A tryptophan on a target loop, flanked in the sequence by arginines, was the landmark of this site on bacterial holo-[acyl-carrier-protein] synthase. All structures and binding effects described here were computed, and none was measured.

Target sequence: MICGLGIDLVEISRIEQMLARWPERFVQRVFTPEEIALCESRGNRAAAFAARFAAKEAFSKALGTGVDKNFSWKDFAVHNHENGRPQPALSSRLAKRLQGTAVHVSLSHSDHYATAVVILEKTAWKI

Starting 66-residue minibinder: MKSLWEKAQEGLRLYKEGKKEEGIQKVLDADPDDVFDVFLSSPDFKTAEEFFAEFEKRKKELEENQ

This is the structural model for those sequences.
Amino acid sequence: MICGLGIDLVEISRIEQMLARWPERFVQRVFTPEEIALCESRGNRAAAFAARFAAKEAFSKALGTGVDKNFSWKDFAVHNHENGRPQPALSSRLAKRLQGTAVHVSLSHSDHYATAVVILEKTAWKI
Amino acid sequence: MKSLWEKAQEGLRLYKEGKKEEGIQKVLDADPDDVFDVFLSSPDFKTAEEFFAEFEKRKKELEENQ
């Protein structure tokens, strides 16, 4: 049963500006070390960061809380599986809160925009 | 009393309304990370970016004068 859905669209130029003007604050505040390593390894690092920023926004919308003081940017991260597919990663706090809920993420970008979709799905089996 | 997050949101709201000095003064004692999060969360990115840049400038000036 789908219990949450979020989508977000981010201008890559916004992310480029953040990386140029507040590189340490933006990167260190928003992204996990694993996300940073992945994004820095990409040919278009700004698009990679933008997609993951959009994913965090989409996740907060899927939870229904929005971004506020109680949402930590690093509570939801997007890593890559060995095959390059995006793989959602939850902080311990959020994984415990979402026990029994599957998290799905999809990322895409054009030259100018990055987007992400997050779906929260309760598992079918009952304990 | 208002939380620090609510103070940061109010500061940005005042700034957007053209009360720029009042908006900045509202947040000078706030945690820069809270002000930054409010900036990142704003749908009006250009104005929120300007607000945060002015906040950083004023915060740095206060620290240099101590």

Each mutant was made from, and compared with, the best design so far, called the working design.

## Mutant 1

F36M+T47S was expected to reduce affinity sharply. Binder Phe36, on helix 3, had rested against target Met18, Trp22, Arg25, Phe26 and Arg29, while binder Thr47 had no steady contact. The mutant could not be placed reliably, so the cause stayed unclear.

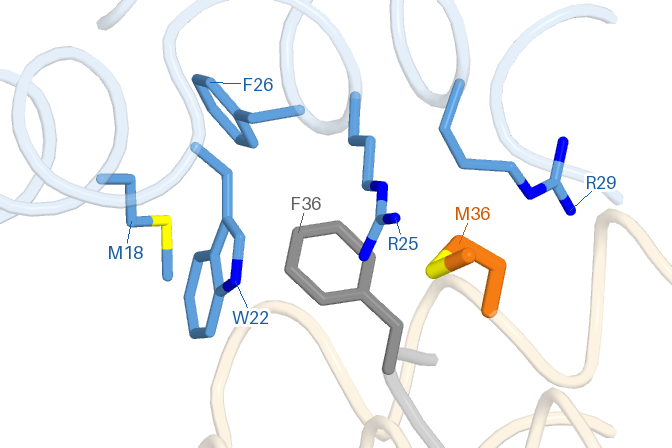
F36M beside target Met18, Trp22, Arg25, Phe26 and Arg29, with the old side chain gray, the new one orange and target residues blue. Dashes in these pictures mark polar contacts in a single prediction; the description keeps to bonds found in a majority of the models.

## Mutant 2

D37R+E49L brought a large predicted loss of affinity. Binder Asp37 had formed a salt bridge with target Arg29, and binder Glu49 another with target Arg21. No dependable binding mode emerged, though a positive charge near Arg29 may have been unwelcome.

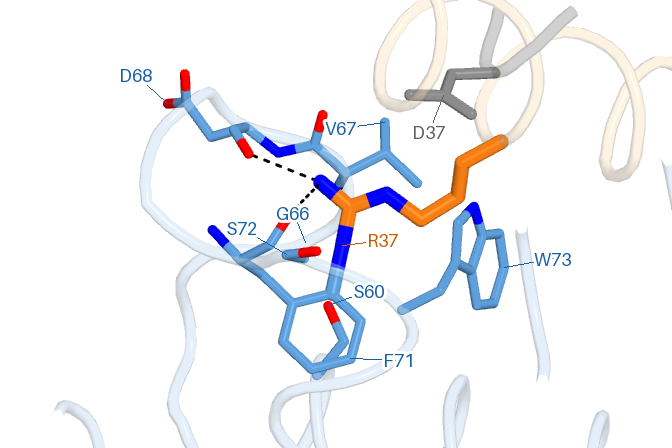
D37R with target Val67, Asp68, Phe71 and Trp73.

## Mutant 3

Affinity was expected to fall with D34Y+F39H. On helix 3, Tyr34 gave up a salt bridge to target Lys69. Binder His39 stayed against target Met18 and Trp22 and added hydrogen bonds, but these apparently did not offset the losses, which included binder Asp37's bond to target Trp73.

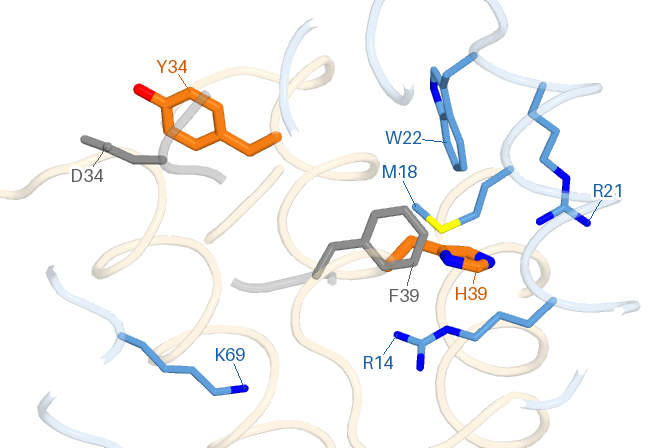
F39H and D34Y with target Arg14, Met18, Arg21, Trp22 and Lys69.

## Mutant 4

A53I+E56D left predicted affinity about the same. On helix 4, the larger Ile53 reached target Trp22, while the shorter Asp56 lost glutamate's hydrogen bond to that ring and its salt bridge to target Arg25. The effects may have cancelled.

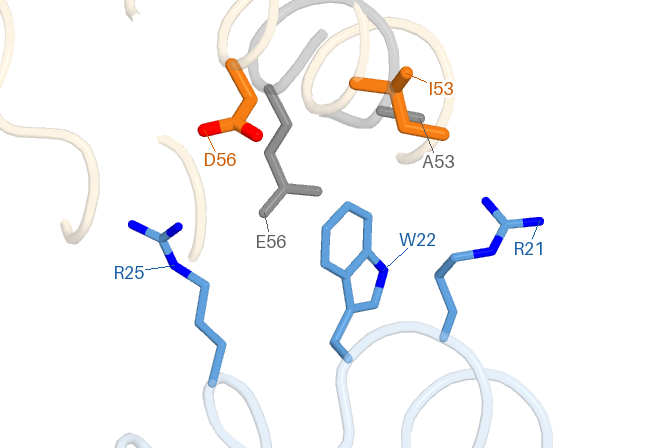
E56D and A53I near target Arg21, Trp22 and Arg25.

## Mutant 5

A30L+F36M was expected to enhance affinity and became the working design. Binder Met36 lay against target Trp22, Arg25 and Phe26, and binder Asp34 took over from Asp33 in pairing with target Arg29. Leu30, in a binder loop, made no lasting contact. Since F36M had fared badly alongside T47S, the accompanying replacement evidently mattered, but the contacts did not show how.

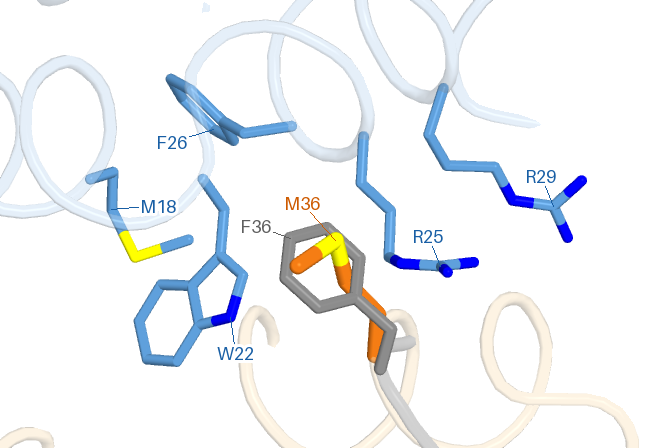
F36M among target Met18, Trp22, Arg25, Phe26 and Arg29.

## Mutant 6

With S41Y+E56A, expected affinity dropped steeply, and no reliable complex was modelled. Binder Ser41 had only grazed target Glu57, Val67 and Trp73, where tyrosine may have been too bulky. Alanine also could not supply binder Glu56's polar bonds to target Trp22 and Arg25.

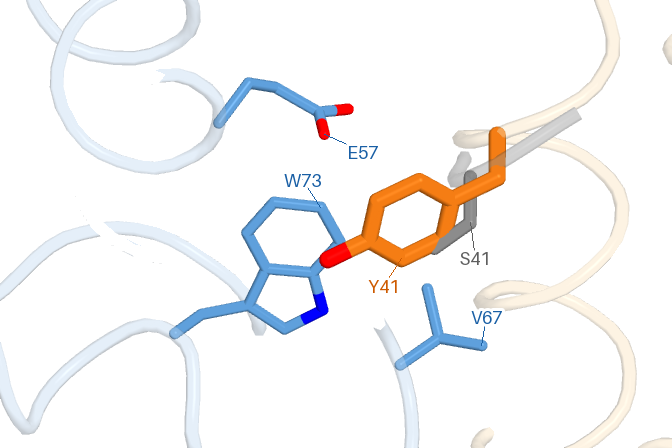
S41Y beside target Glu57, Val67 and Trp73.

## Mutant 7

D37E+F45Y was expected to reduce affinity greatly. Binder Glu37 kept the salt bridge to target Arg29 but lost the hydrogen bond to target Trp73. On helix 4, Tyr45 still met target Arg14 but no longer Met18. Either loss could have contributed.

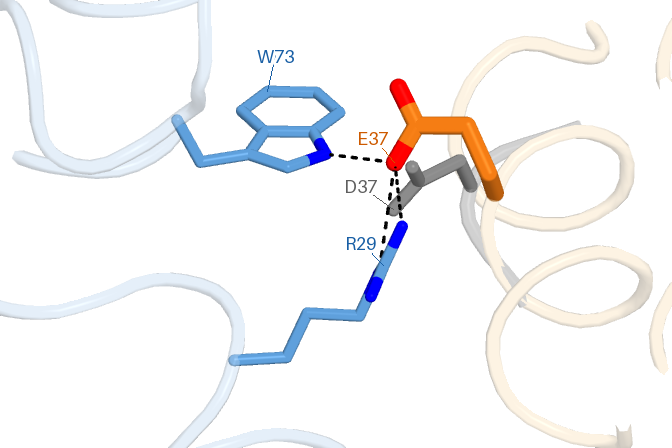
D37E with target Arg29 and Trp73.

## Mutant 8

Predicted affinity fell heavily for D37E+L40V, which had no trustworthy docked position. Binder Leu40 had nestled among target Met18, Phe26, Phe53 and Trp73. Valine may have been too short for this hydrophobic pocket, although its effect could not be separated from that of D37E.

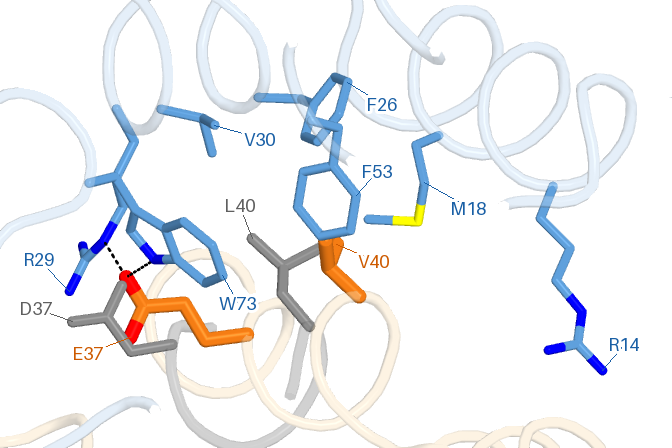
L40V and D37E with target Met18, Phe26, Arg29, Phe53 and Trp73.

## Mutant 9

F39M+F45W was expected to enhance affinity, and both replacements were kept. Binder Met39 preserved the contacts with target Met18 and Trp22. Binder Trp45 left Met18 and spread across target Glu11, Arg14 and Gln17, while binder Glu49 picked up Met18. The broad indole plausibly suited those long side chains, but it was never tested alone.

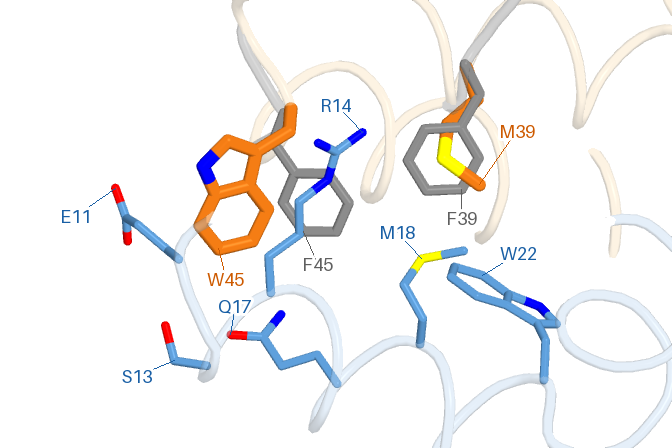
F45W and F39M with target Glu11, Arg14, Gln17, Met18 and Trp22.

## Mutant 10

A large reduction in affinity was predicted for D37E+L40M. Binder Glu37 retained the bonds to target Arg29 and Trp73. Binder Met40 occupied the hydrophobic pocket and reached target Val30, but lost the backbone hydrogen bond to target Arg14. These modest shifts hardly explained so large a drop.

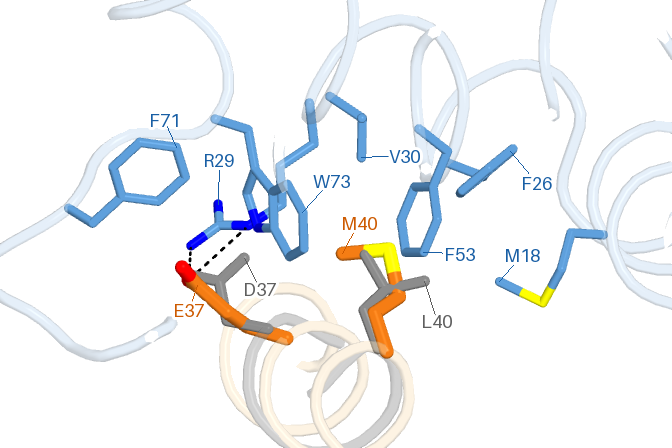
L40M and D37E with target Met18, Phe26, Arg29, Val30, Phe53 and Trp73.

## Mutant 11

S41M+E56W was expected to reduce affinity. Binder Met41 gained packing against target Val67 and Trp73, while binder Trp56 leaned on target Trp22 and Arg25 without glutamate's polar bonds. Binder Leu40 also lost touch with target Met18. The added bulk seemingly did not repay these losses.

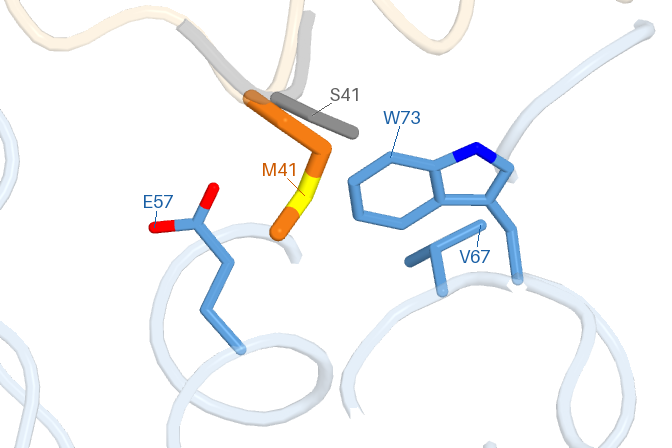
S41M near target Glu57, Val67 and Trp73.

## Mutant 12

D37K+E56Q lowered predicted affinity. Binder Lys37 abandoned target Arg29 and hydrogen-bonded to the target backbone at Asp68, Lys69 and Phe71. Neutral Gln56 on the binder held target Trp22 but lost the salt bridge to Arg25. Binder Met36 also came away from target Trp22 and Phe26, suggesting a disturbed fit.

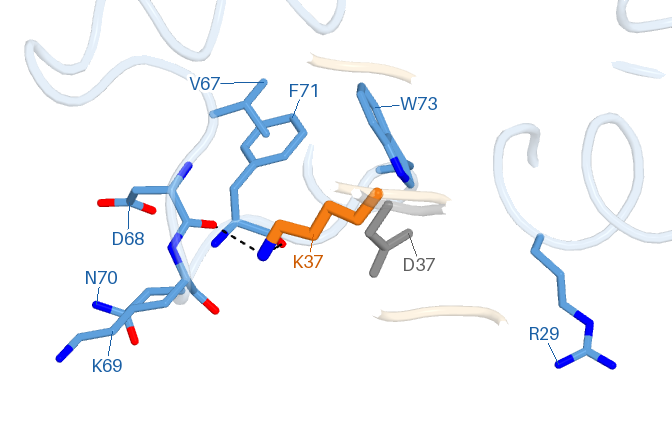
D37K with target Arg29, Asp68, Lys69, Phe71 and Trp73.

## Mutant 13

For W5Y+D37E, affinity was expected to decline. On helix 1, Trp5 had just brushed target Val67, and tyrosine found no steady partner. Binder Glu37 kept aspartate's bonds, but binder packing thinned at target Gln17 and Met18. Perhaps the longer acid shifted how the binder sat.

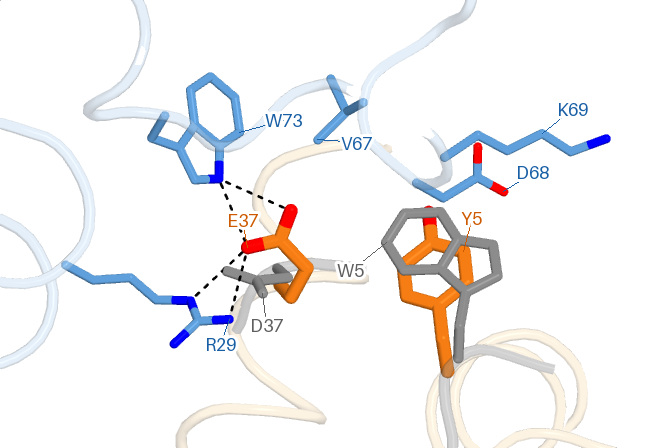
D37E and W5Y with target Arg29, Val67, Asp68, Lys69 and Trp73.

## Mutant 14

E49L+E56D was expected to enhance affinity and was carried forward. On helix 4, Leu49 traded a hydrogen bond to target Gln17 for packing along Gln17 and Arg21, still touching Trp22. Binder Asp56 kept the hydrogen bond to Trp22 without the salt bridge to target Arg25, and binder Trp45 gained a hydrogen bond to target Glu11. Leucine may have suited the nonpolar stems of those polar side chains. Neither replacement had produced a gain with its earlier partner, so the credit belonged to the pair.

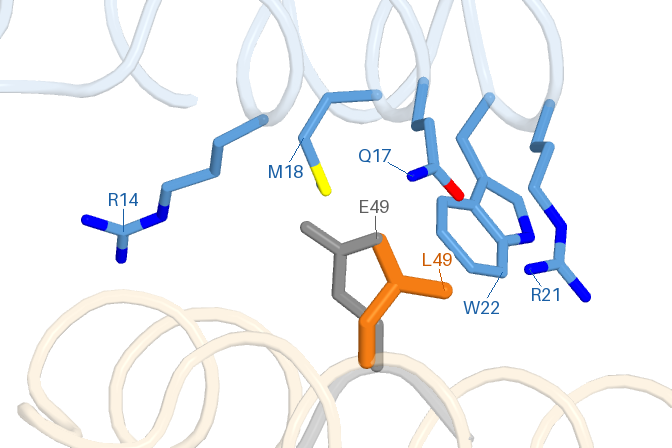
E49L among target Arg14, Gln17, Met18, Arg21 and Trp22.

## Mutant 15

P32W+S42D made little difference to expected affinity. Binder Trp32 touched target Arg25 as proline had. Asp42, in a binder loop, only skimmed target Arg14, so its new charge formed no salt bridge.

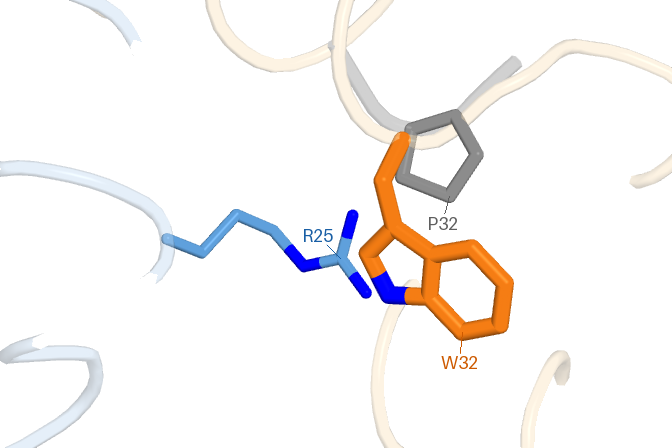
P32W beside target Arg25.

## Mutant 16

Predicted affinity held steady with D33A+S41A. Binder Ala33 stayed against target Arg29 but lost the salt bridge to Arg25, which paired with binder Asp56 instead, possibly compensating. Binder Ala41 met target Val67 just as serine had.

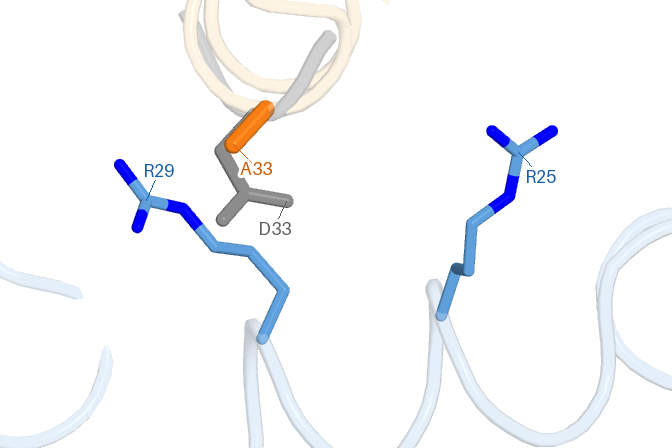
D33A with target Arg25 and Arg29.

## Mutant 17

D33E+W45G was expected to reduce affinity severely. Glycine removed the binder's indole, along with its hydrogen bond to target Glu11 and its packing over Glu11 and Arg14, and may also have loosened helix 4. Binder Glu33 lost the salt bridge to target Arg25. That loss had been tolerated in mutant 16, albeit with a substitute bridge, making W45G the likelier cause.

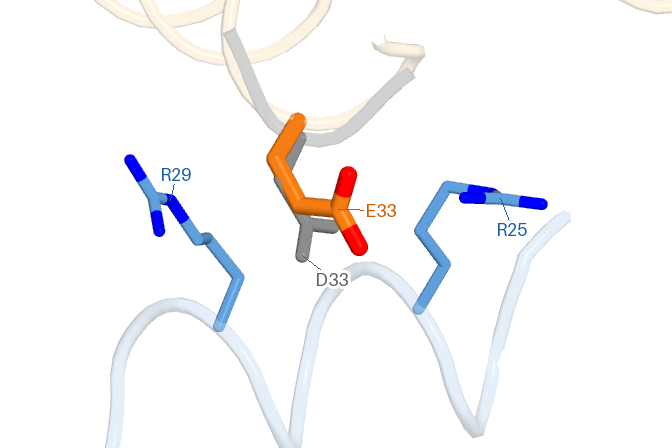
D33E with target Arg25 and Arg29.

## The final design and what the target wanted

Mutant 14 was the best overall, combining A30L+F36M+F39M+F45W+E49L+E56D. It had a confidently modelled interface and far higher expected affinity than the starting design.

Final sequence: MKSLWEKAQEGLRLYKEGKKEEGIQKVLDLDPDDVMDVMLSSPDWKTALEFFAEFDKRKKELEENQ

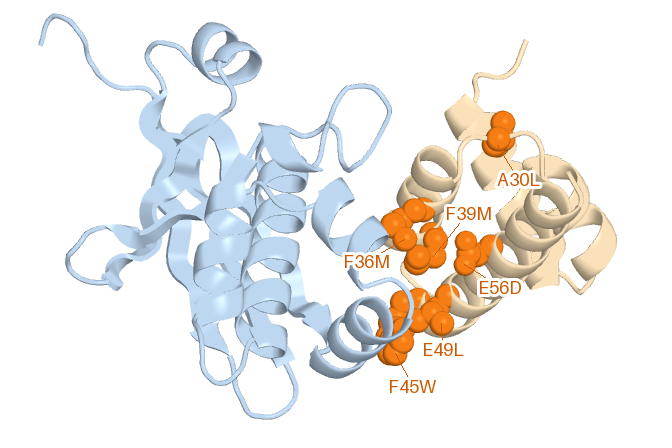
The final complex, with the target pale blue, the binder pale orange and side chains that differ from the start as orange spheres.

The predictions favored an interface carried by binder helices 3 and 4, though paired replacements left individual contributions uncertain. On helix 3, they favored Leu40 in the pocket of target Met18, Phe26, Phe53 and Trp73, with flexible hydrophobic methionines at 36 and 39. They also favored the short acid Asp37, linking target Arg29 and Trp73. Every mutant that replaced it lost predicted affinity, even with glutamate.

On helix 4, the preferred arrangement was a large aromatic at 45 over target Glu11 and Arg14, with binder Leu49, Phe52 and Ala53 around target Trp22 and an acid at 56 accepting that ring's hydrogen bond. Binder positions 32, 33 and 42 tolerated some change. The predictions argued against designs with a longer or positive side chain at 37, valine or methionine at 40, bulk at 41, glycine at 45, or a non-acidic residue at 56.